# Substitutions in a minibinder against a Clostridium single-stranded DNA-binding protein

The target is a single-stranded DNA-binding protein from Clostridium.

Target sequence: MNKVYLIGRVTRDLELQHYGTSKRSYIQFTLAVNEYNSATKQDSTNFINVVAFDRKAEILSQYITKGHKLSIQGKIRTGSYFDKNNEKKYTVDIILDDFNFIDNKPNVI

Starting binder sequence: GPEDQYEFQLPLNRFLHSEYDFTPEQEEEHDRAALALARYVRNEESADEIFDRIFEHMEANPGDSLSEVIRFMQELAERLAQ

This is the structural model for those sequences.
Amino acid sequence: MNKVYLIGRVTRDLELQHYGTSKRSYIQFTLAVNEYNSATKQDSTNFINVVAFDRKAEILSQYITKGHKLSIQGKIRTGSYFDKNNEKKYTVDIILDDFNFIDNKPNVI
Amino acid sequence: GPEDQYEFQLPLNRFLHSEYDFTPEQEEEHDRAALALARYVRNEESADEIFDRIFEHMEANPGDSLSEVIRFMQELAERLAQ
């Protein structure tokens, strides 16, 4: 079983992207997940990378802006690449399965 | 430049992971092939050109396994090196 459920806020405006000449739509964004730790009396924020494909990416790009609160569910996917120093770097992304709007789109000042 | 991993390697890795399940060996083979291709990425336009070659191959060969796609990537990198 590989399932993740998160509630958080989008940290930047979203921009729809395509692989090559529009072969497949995707969007990558960071979700700010805030938690209050009652033992330490402190808030903490985790910044979680989320990737959505195809129709879900298109819907997100049209309706979601910076600060919008979402609930998401998806799967954890790991990946890797070599940086410019030929060092292997590892990534962790949530591949989006579903999302729901939690609040109205925040007003932009 | 330092953005090549974000403009080419990461998007390619994410795309192929959406299409295939990887073994650890295939992940290593993919990463090396993608790195070799990344040497010919000068900007977003050249990244798109390489993506298009990979997608064109996959469309022409819809039964290809991940290993066959990675082999094509290796061959493409070899041709670009000549």

All structures and binding effects described here are computed, and it would take experiments to confirm them.

## 1. Positions 10, 19 and 28

Changing the binder's leucine 10 to tryptophan, glutamate 19 to aspartate and glutamate 28 to glutamine gives a candidate that ranks far worse than the start. Originally, Leu10 rests against target Tyr81, while Glu19 and Glu28 form salt bridges with target Arg24 and Lys88. The candidate cannot be placed reliably on the target, and no single substitution can be blamed. The starting sequence remains the working design.

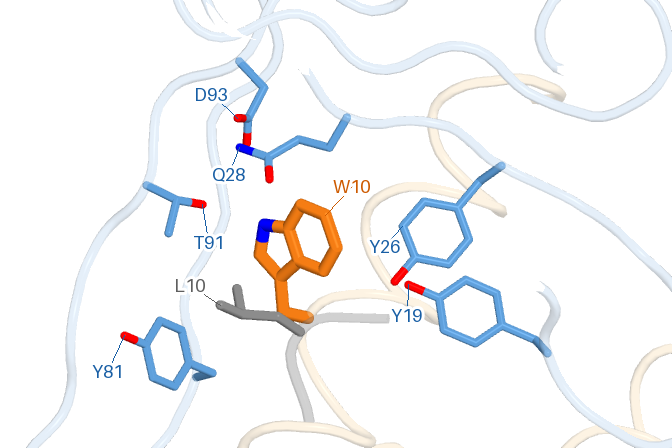
Leucine 10 to tryptophan, with the old side chain in gray, the new one in orange, and target residues including Tyr26, Tyr81 and Thr91 in blue. Here and below, any dashes link polar atoms that lie close in one sampled model; the description keeps to bonds found in a majority of the models.

## 2. Position 28

Glutamate 28 to isoleucine is predicted to be strongly deleterious. A hydrocarbon cannot keep the salt bridge to target Lys88, and a β-branched residue may also suit the binder's second helix less well. Without a trustworthy model of the complex, both explanations are tentative.

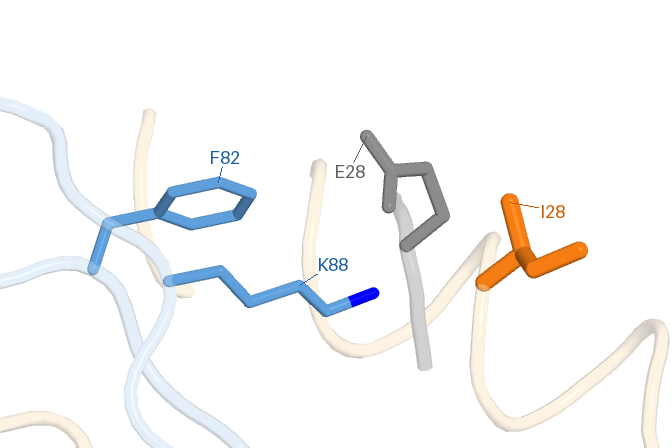
Glutamate 28 to isoleucine, beside target Phe82 and Lys88.

## 3. Position 14

With arginine 14 changed to histidine, the binder is predicted to bind worse. Arg14, on the first helix, lies against target Val51 and pairs with target Asp93, whereas histidine touches target Phe53 instead. The shorter, mostly neutral side chain probably lacks the reach and charge to engage the aspartate.

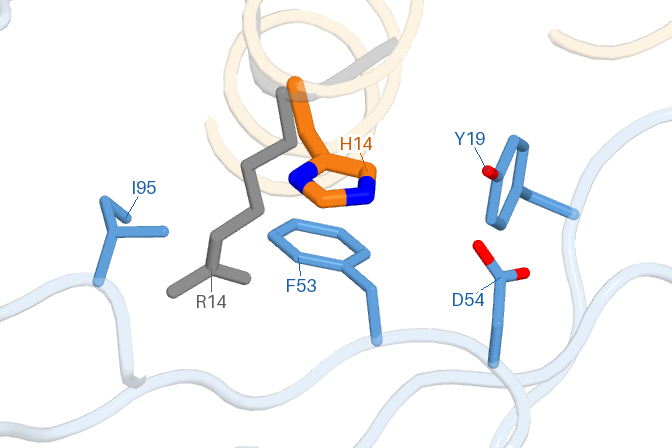
Arginine 14 to histidine, with the old binder superimposed on the new pose, near target Tyr19, Phe53, Asp54 and Ile95.

## 4. Positions 18, 19 and 48

Serine 18 to threonine, glutamate 19 to aspartate and aspartate 48 to leucine together rank worse. The original residues contact target Phe53, Arg24 and Gly20, respectively. No dependable pose emerges, so the new contacts are unknown and the three effects cannot be separated.

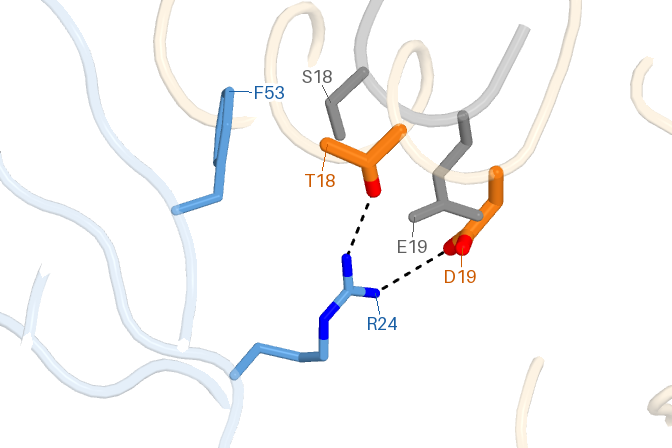
Serine 18 to threonine and glutamate 19 to aspartate, with target Arg24 and Phe53.

## 5. Position 14

Arginine 14 to tyrosine is predicted to be deleterious. The placement of this candidate is uncertain, but tyrosine, like histidine, is a poor stand-in for a positive charge. Both results suggest that the salt bridge to target Asp93 matters.

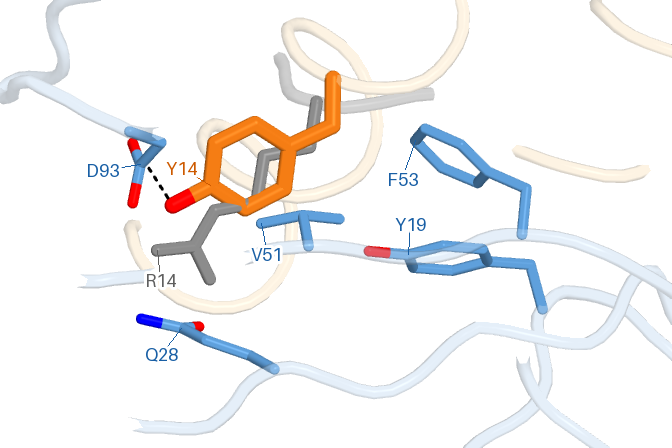
Arginine 14 to tyrosine, with target residues including Val51, Phe53 and Asp93.

## 6. Position 21

The candidate carrying aspartate 21 to proline ranks worse. Asp21, in the loop after the first helix, only grazes target Arg77, and proline makes no lasting contact. Binder His17 and Glu27 actually gain contacts with target Gly79 and Ser80, so the interface does not explain the loss.

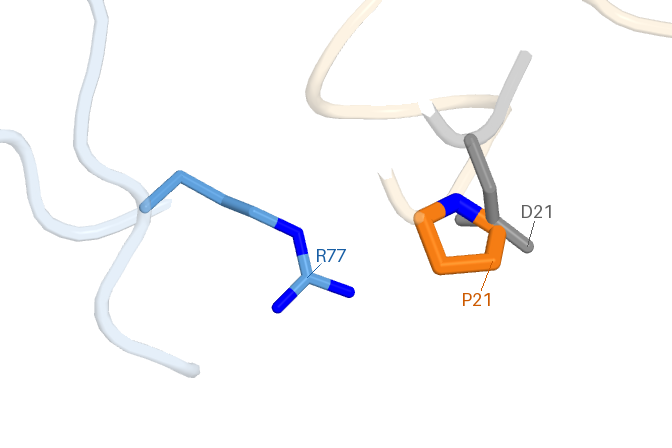
Aspartate 21 to proline, near target Arg77.

## 7. Position 12

Changing leucine 12 to glycine yields a binder predicted to bind far worse. Leu12 hardly reaches target Tyr19, yet without it there is no convincing bound arrangement. Glycine is a poor helix former, so the likely cost is a less stable first helix, which carries much of the interface.

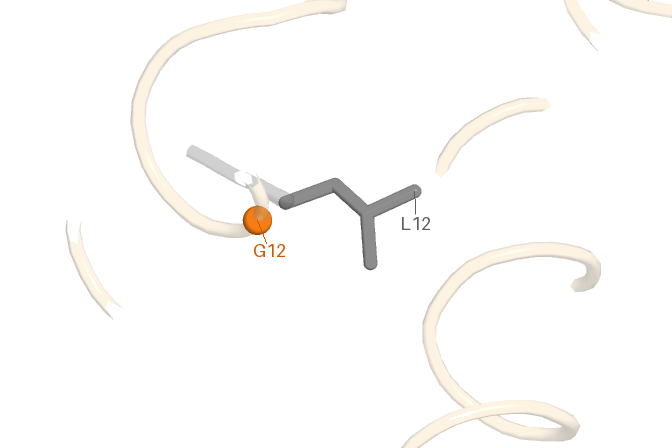
Leucine 12 to glycine, with no target residue near enough to show.

## 8. Position 18

Serine 18 to asparagine ranks better, and this candidate becomes the working design. Both side chains sit against target Phe53, and the larger amide may cover the ring more fully. Binder Phe55, on the third helix, also gains a contact with target Arg24, which may contribute.

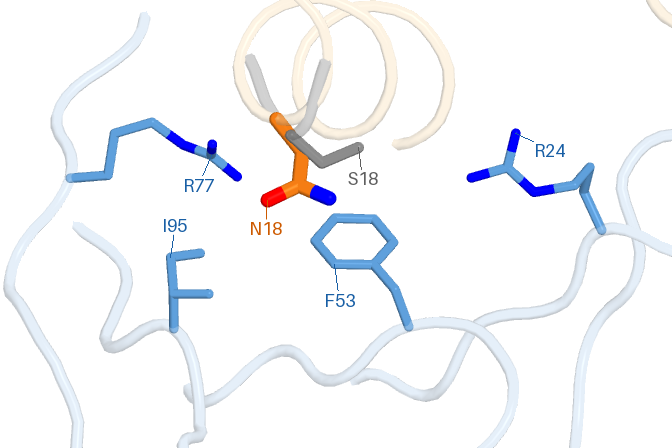
Serine 18 to asparagine, with target Arg24, Phe53, Arg77 and Ile95.

## 9. Position 6

Tyrosine 6 to tryptophan is predicted to be neutral and is not kept. Near the start of the first helix, Tyr6 leans on target Asp83 and Lys84, while tryptophan meets target Tyr81. One set of contacts seems to be traded for another of similar worth.

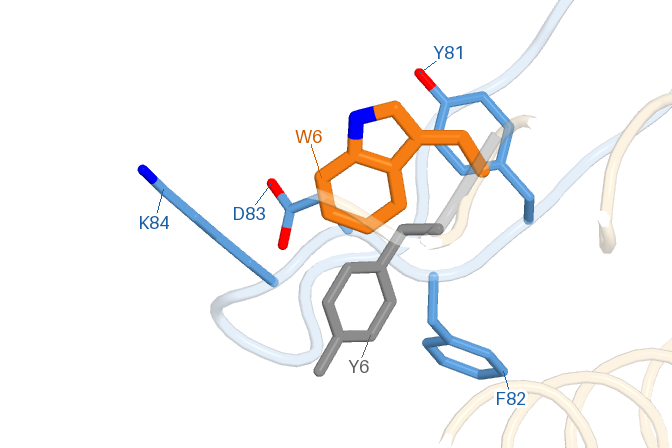
Tyrosine 6 to tryptophan, alongside target Tyr81 through Lys84.

## 10. Position 35

Leucine 35 to arginine is predicted to be beneficial and joins the working design. From the second helix, arginine preserves leucine's contact with target Phe82 and adds a hydrogen bond to target Asn86. Its aliphatic stem and polar tip appear well matched to this mixed surface.

Binder Leu10 also gains contacts with target Gly79, Ser80 and Thr91. Some interactions disappear, including the salt bridge from binder Glu28 to target Lys88, so that bridge alone may not explain candidate 2.

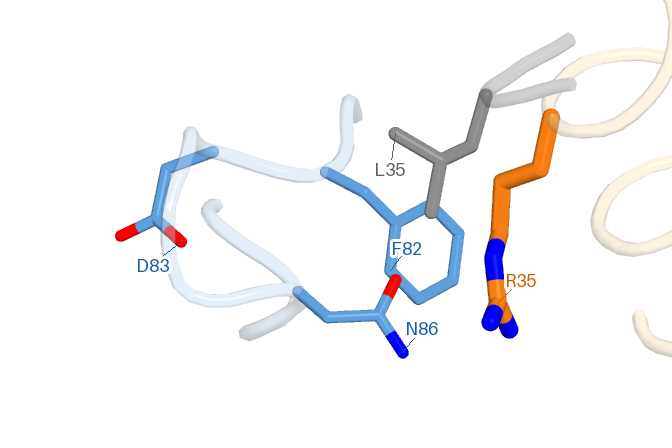
Leucine 35 to arginine, with target Phe82, Asp83 and Asn86.

## 11. Positions 6, 15 and 20

Combining tyrosine 6 to isoleucine, phenylalanine 15 to tyrosine and tyrosine 20 to phenylalanine gives a candidate predicted to bind better, and all three are carried forward. Tyr6 at this stage spans target Tyr81 through Lys84, hydrogen bonding to the Lys84 backbone, whereas Ile6 touches only Tyr81. Binder Tyr15 retains the contacts with target Tyr19 and Arg24 and adds target Phe53. Loop position 20 has no persistent target contact in either form. This candidate alone cannot show which substitution helps.

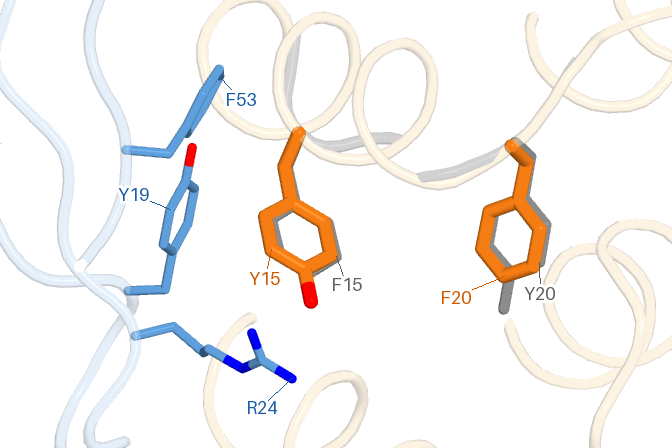
Phenylalanine 15 to tyrosine and tyrosine 20 to phenylalanine, with target Tyr19, Arg24 and Phe53.

## 12. Position 6

Isoleucine 6 to valine ranks worse than the new working design. Valine still meets target Tyr81 and adds target Asp83, but binder Leu10 loses touch with target Gly79, Ser80 and Thr91. Removing one carbon may alter how the first helix sits on the target's strands.

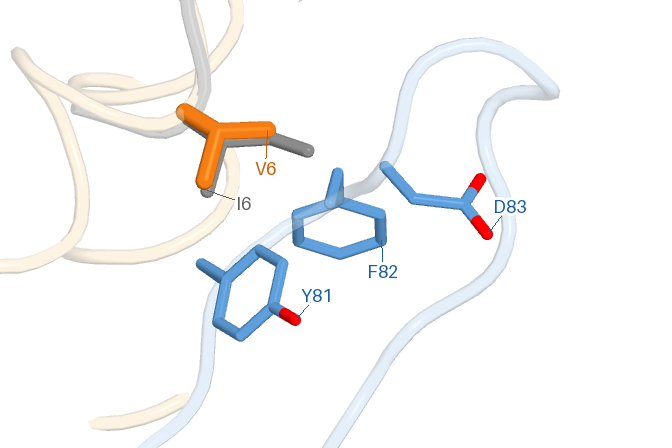
Isoleucine 6 to valine, beside target Tyr81, Phe82 and Asp83.

## 13. Position 17

Histidine 17 to glutamate is predicted to be strongly deleterious. His17 hydrogen bonds through its backbone to target Arg77. Glutamate loses that bond and merely brushes target Arg77 through Ser80, forming no salt bridge despite the nearby positive charge. Binder Leu10 again parts from target Gly79, Ser80 and Thr91, suggesting a disturbance along the helix.

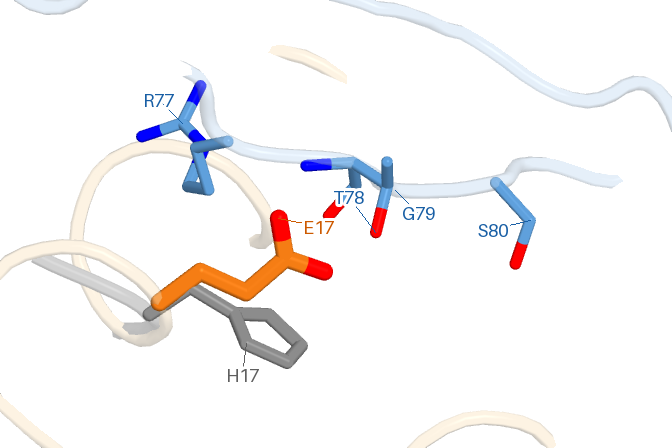
Histidine 17 to glutamate, alongside target Arg77 through Ser80.

## 14. Position 6

Returning isoleucine 6 to tyrosine ranks far worse. The contact with target Tyr81 survives, but binder Leu10 and Asn13 both lose target Ser80, including Asn13's hydrogen bond. The ring may hold the helix in a less favorable position. Because Tyr15 and Phe20 remain in the binder, this reversal isolates position 6 and points to isoleucine as a major contributor to candidate 11.

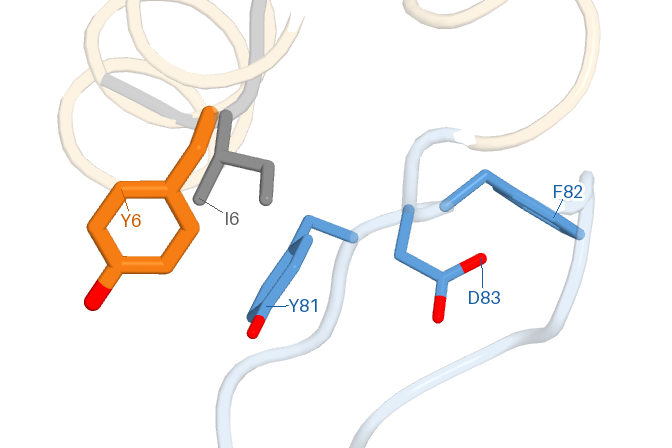
Isoleucine 6 to tyrosine, with target Tyr81, Phe82 and Asp83.

## 15. Position 6

With isoleucine 6 changed to alanine, the binder is predicted to bind far worse. Alanine also reaches target Tyr81, but binder Asn13 loses its packing and hydrogen bond with target Ser80. Simply touching that tyrosine seems insufficient, and isoleucine's size and shape probably help seat the neighboring turns of helix.

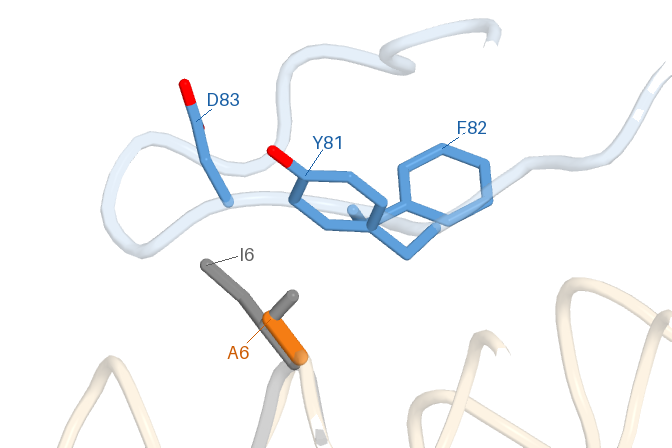
Isoleucine 6 to alanine, near target Tyr81, Phe82 and Asp83.

## 16. Position 17

Histidine 17 to glutamine ranks worse. Glutamine keeps the backbone hydrogen bond to target Arg77, and binder Asp21 gains a salt bridge to the same arginine, which may explain why the penalty is milder than with glutamate. Both replacements, however, cost binder Leu10 its contacts with target Gly79, Ser80 and Thr91, a plausible shared cause.

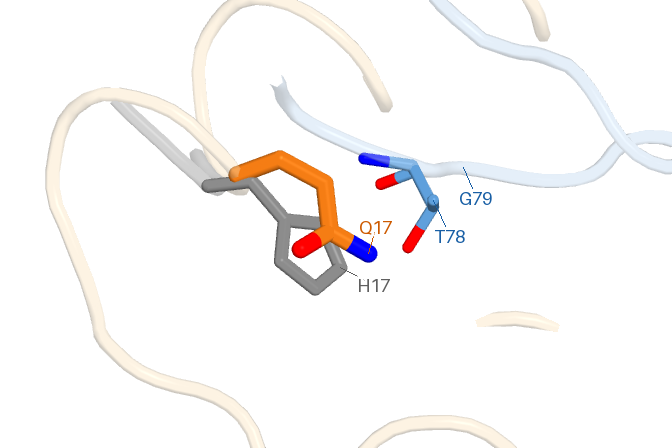
Histidine 17 to glutamine, with target Thr78 and Gly79.

## 17. Position 10

On its own, leucine 10 to tryptophan is predicted to be strongly deleterious. Leucine nestles among target Gly79, Ser80, Tyr81 and Thr91. The indole instead lies against target Tyr26, Gln28 and Val51 and hydrogen bonds to Thr91, while binder Asn13 loses target Ser80. Tryptophan appears too large for leucine's site, and its new contacts do not compensate.

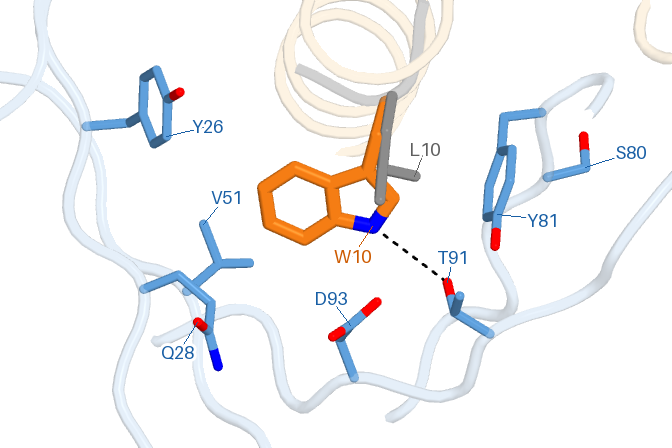
Leucine 10 to tryptophan, with target residues including Tyr26, Gln28, Val51, Tyr81 and Thr91.

## 18. Position 9

Glutamine 9 to tyrosine gives a candidate predicted to bind worse. Gln9 rests on target Tyr81 and hydrogen bonds to the backbone of target Phe82. Tyrosine touches both residues but forfeits the bond, and binder Leu10 loses target Gly79, Ser80 and Thr91. An amide seems to suit this stretch of strand better than a ring.

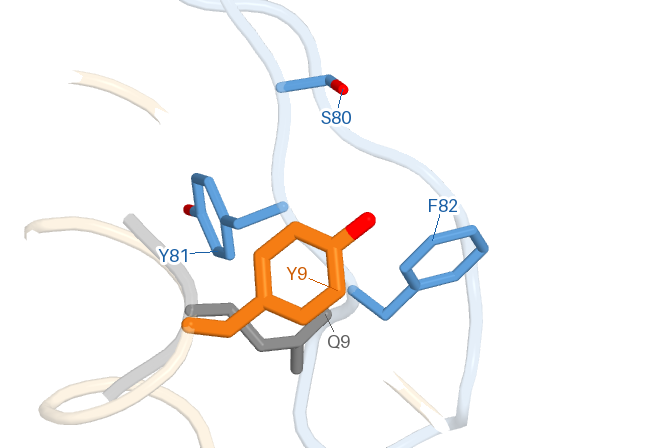
Glutamine 9 to tyrosine, beside target Ser80, Tyr81 and Phe82.

## The final design and what the target wants

The best design is candidate 11, which ranks far better than the start and has a confidently predicted interface. It carries tyrosine 6 to isoleucine, phenylalanine 15 to tyrosine, serine 18 to asparagine, tyrosine 20 to phenylalanine and leucine 35 to arginine.

Final binder sequence: GPEDQIEFQLPLNRYLHNEFDFTPEQEEEHDRAARALARYVRNEESADEIFDRIFEHMEANPGDSLSEVIRFMQELAERLAQ

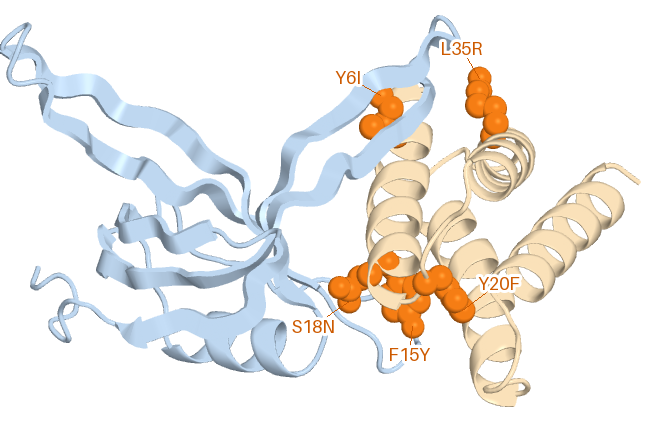
The final complex, with the target in pale blue, the binder in pale orange and the side chains that differ from the start as orange spheres.

The predictions favor a first helix seated closely along the target strand from Arg77 to Phe82. On the binder, that means medium-sized aliphatic side chains at Ile6 and Leu10, hydrogen-bonding amides at Gln9 and Asn13, and histidine at 17. Binder Arg14 supplies a long, positive side chain for target Asp93, and Asn18 meets target Phe53. Binder Tyr15 touches the same ring, although its separate benefit is untested.

On the second helix, the predictions favor arginine at 35, which combines packing on target Phe82 with a hydrogen bond to target Asn86, while binder Asp31 pairs with target Lys88. The third helix lays Asp48, Phe51, Asp52 and Phe55 over the target loop from Tyr19 to Arg24, but none of these is varied alone.

The predictions disfavor removing the binder's charge at 14, placing rings at 9 or 10, and exchanging Ile6 for a smaller residue or tyrosine. They also argue against glutamate or glutamine at 17, isoleucine at 28, glycine at 12 and proline at 21, even though the last two positions scarcely meet the target.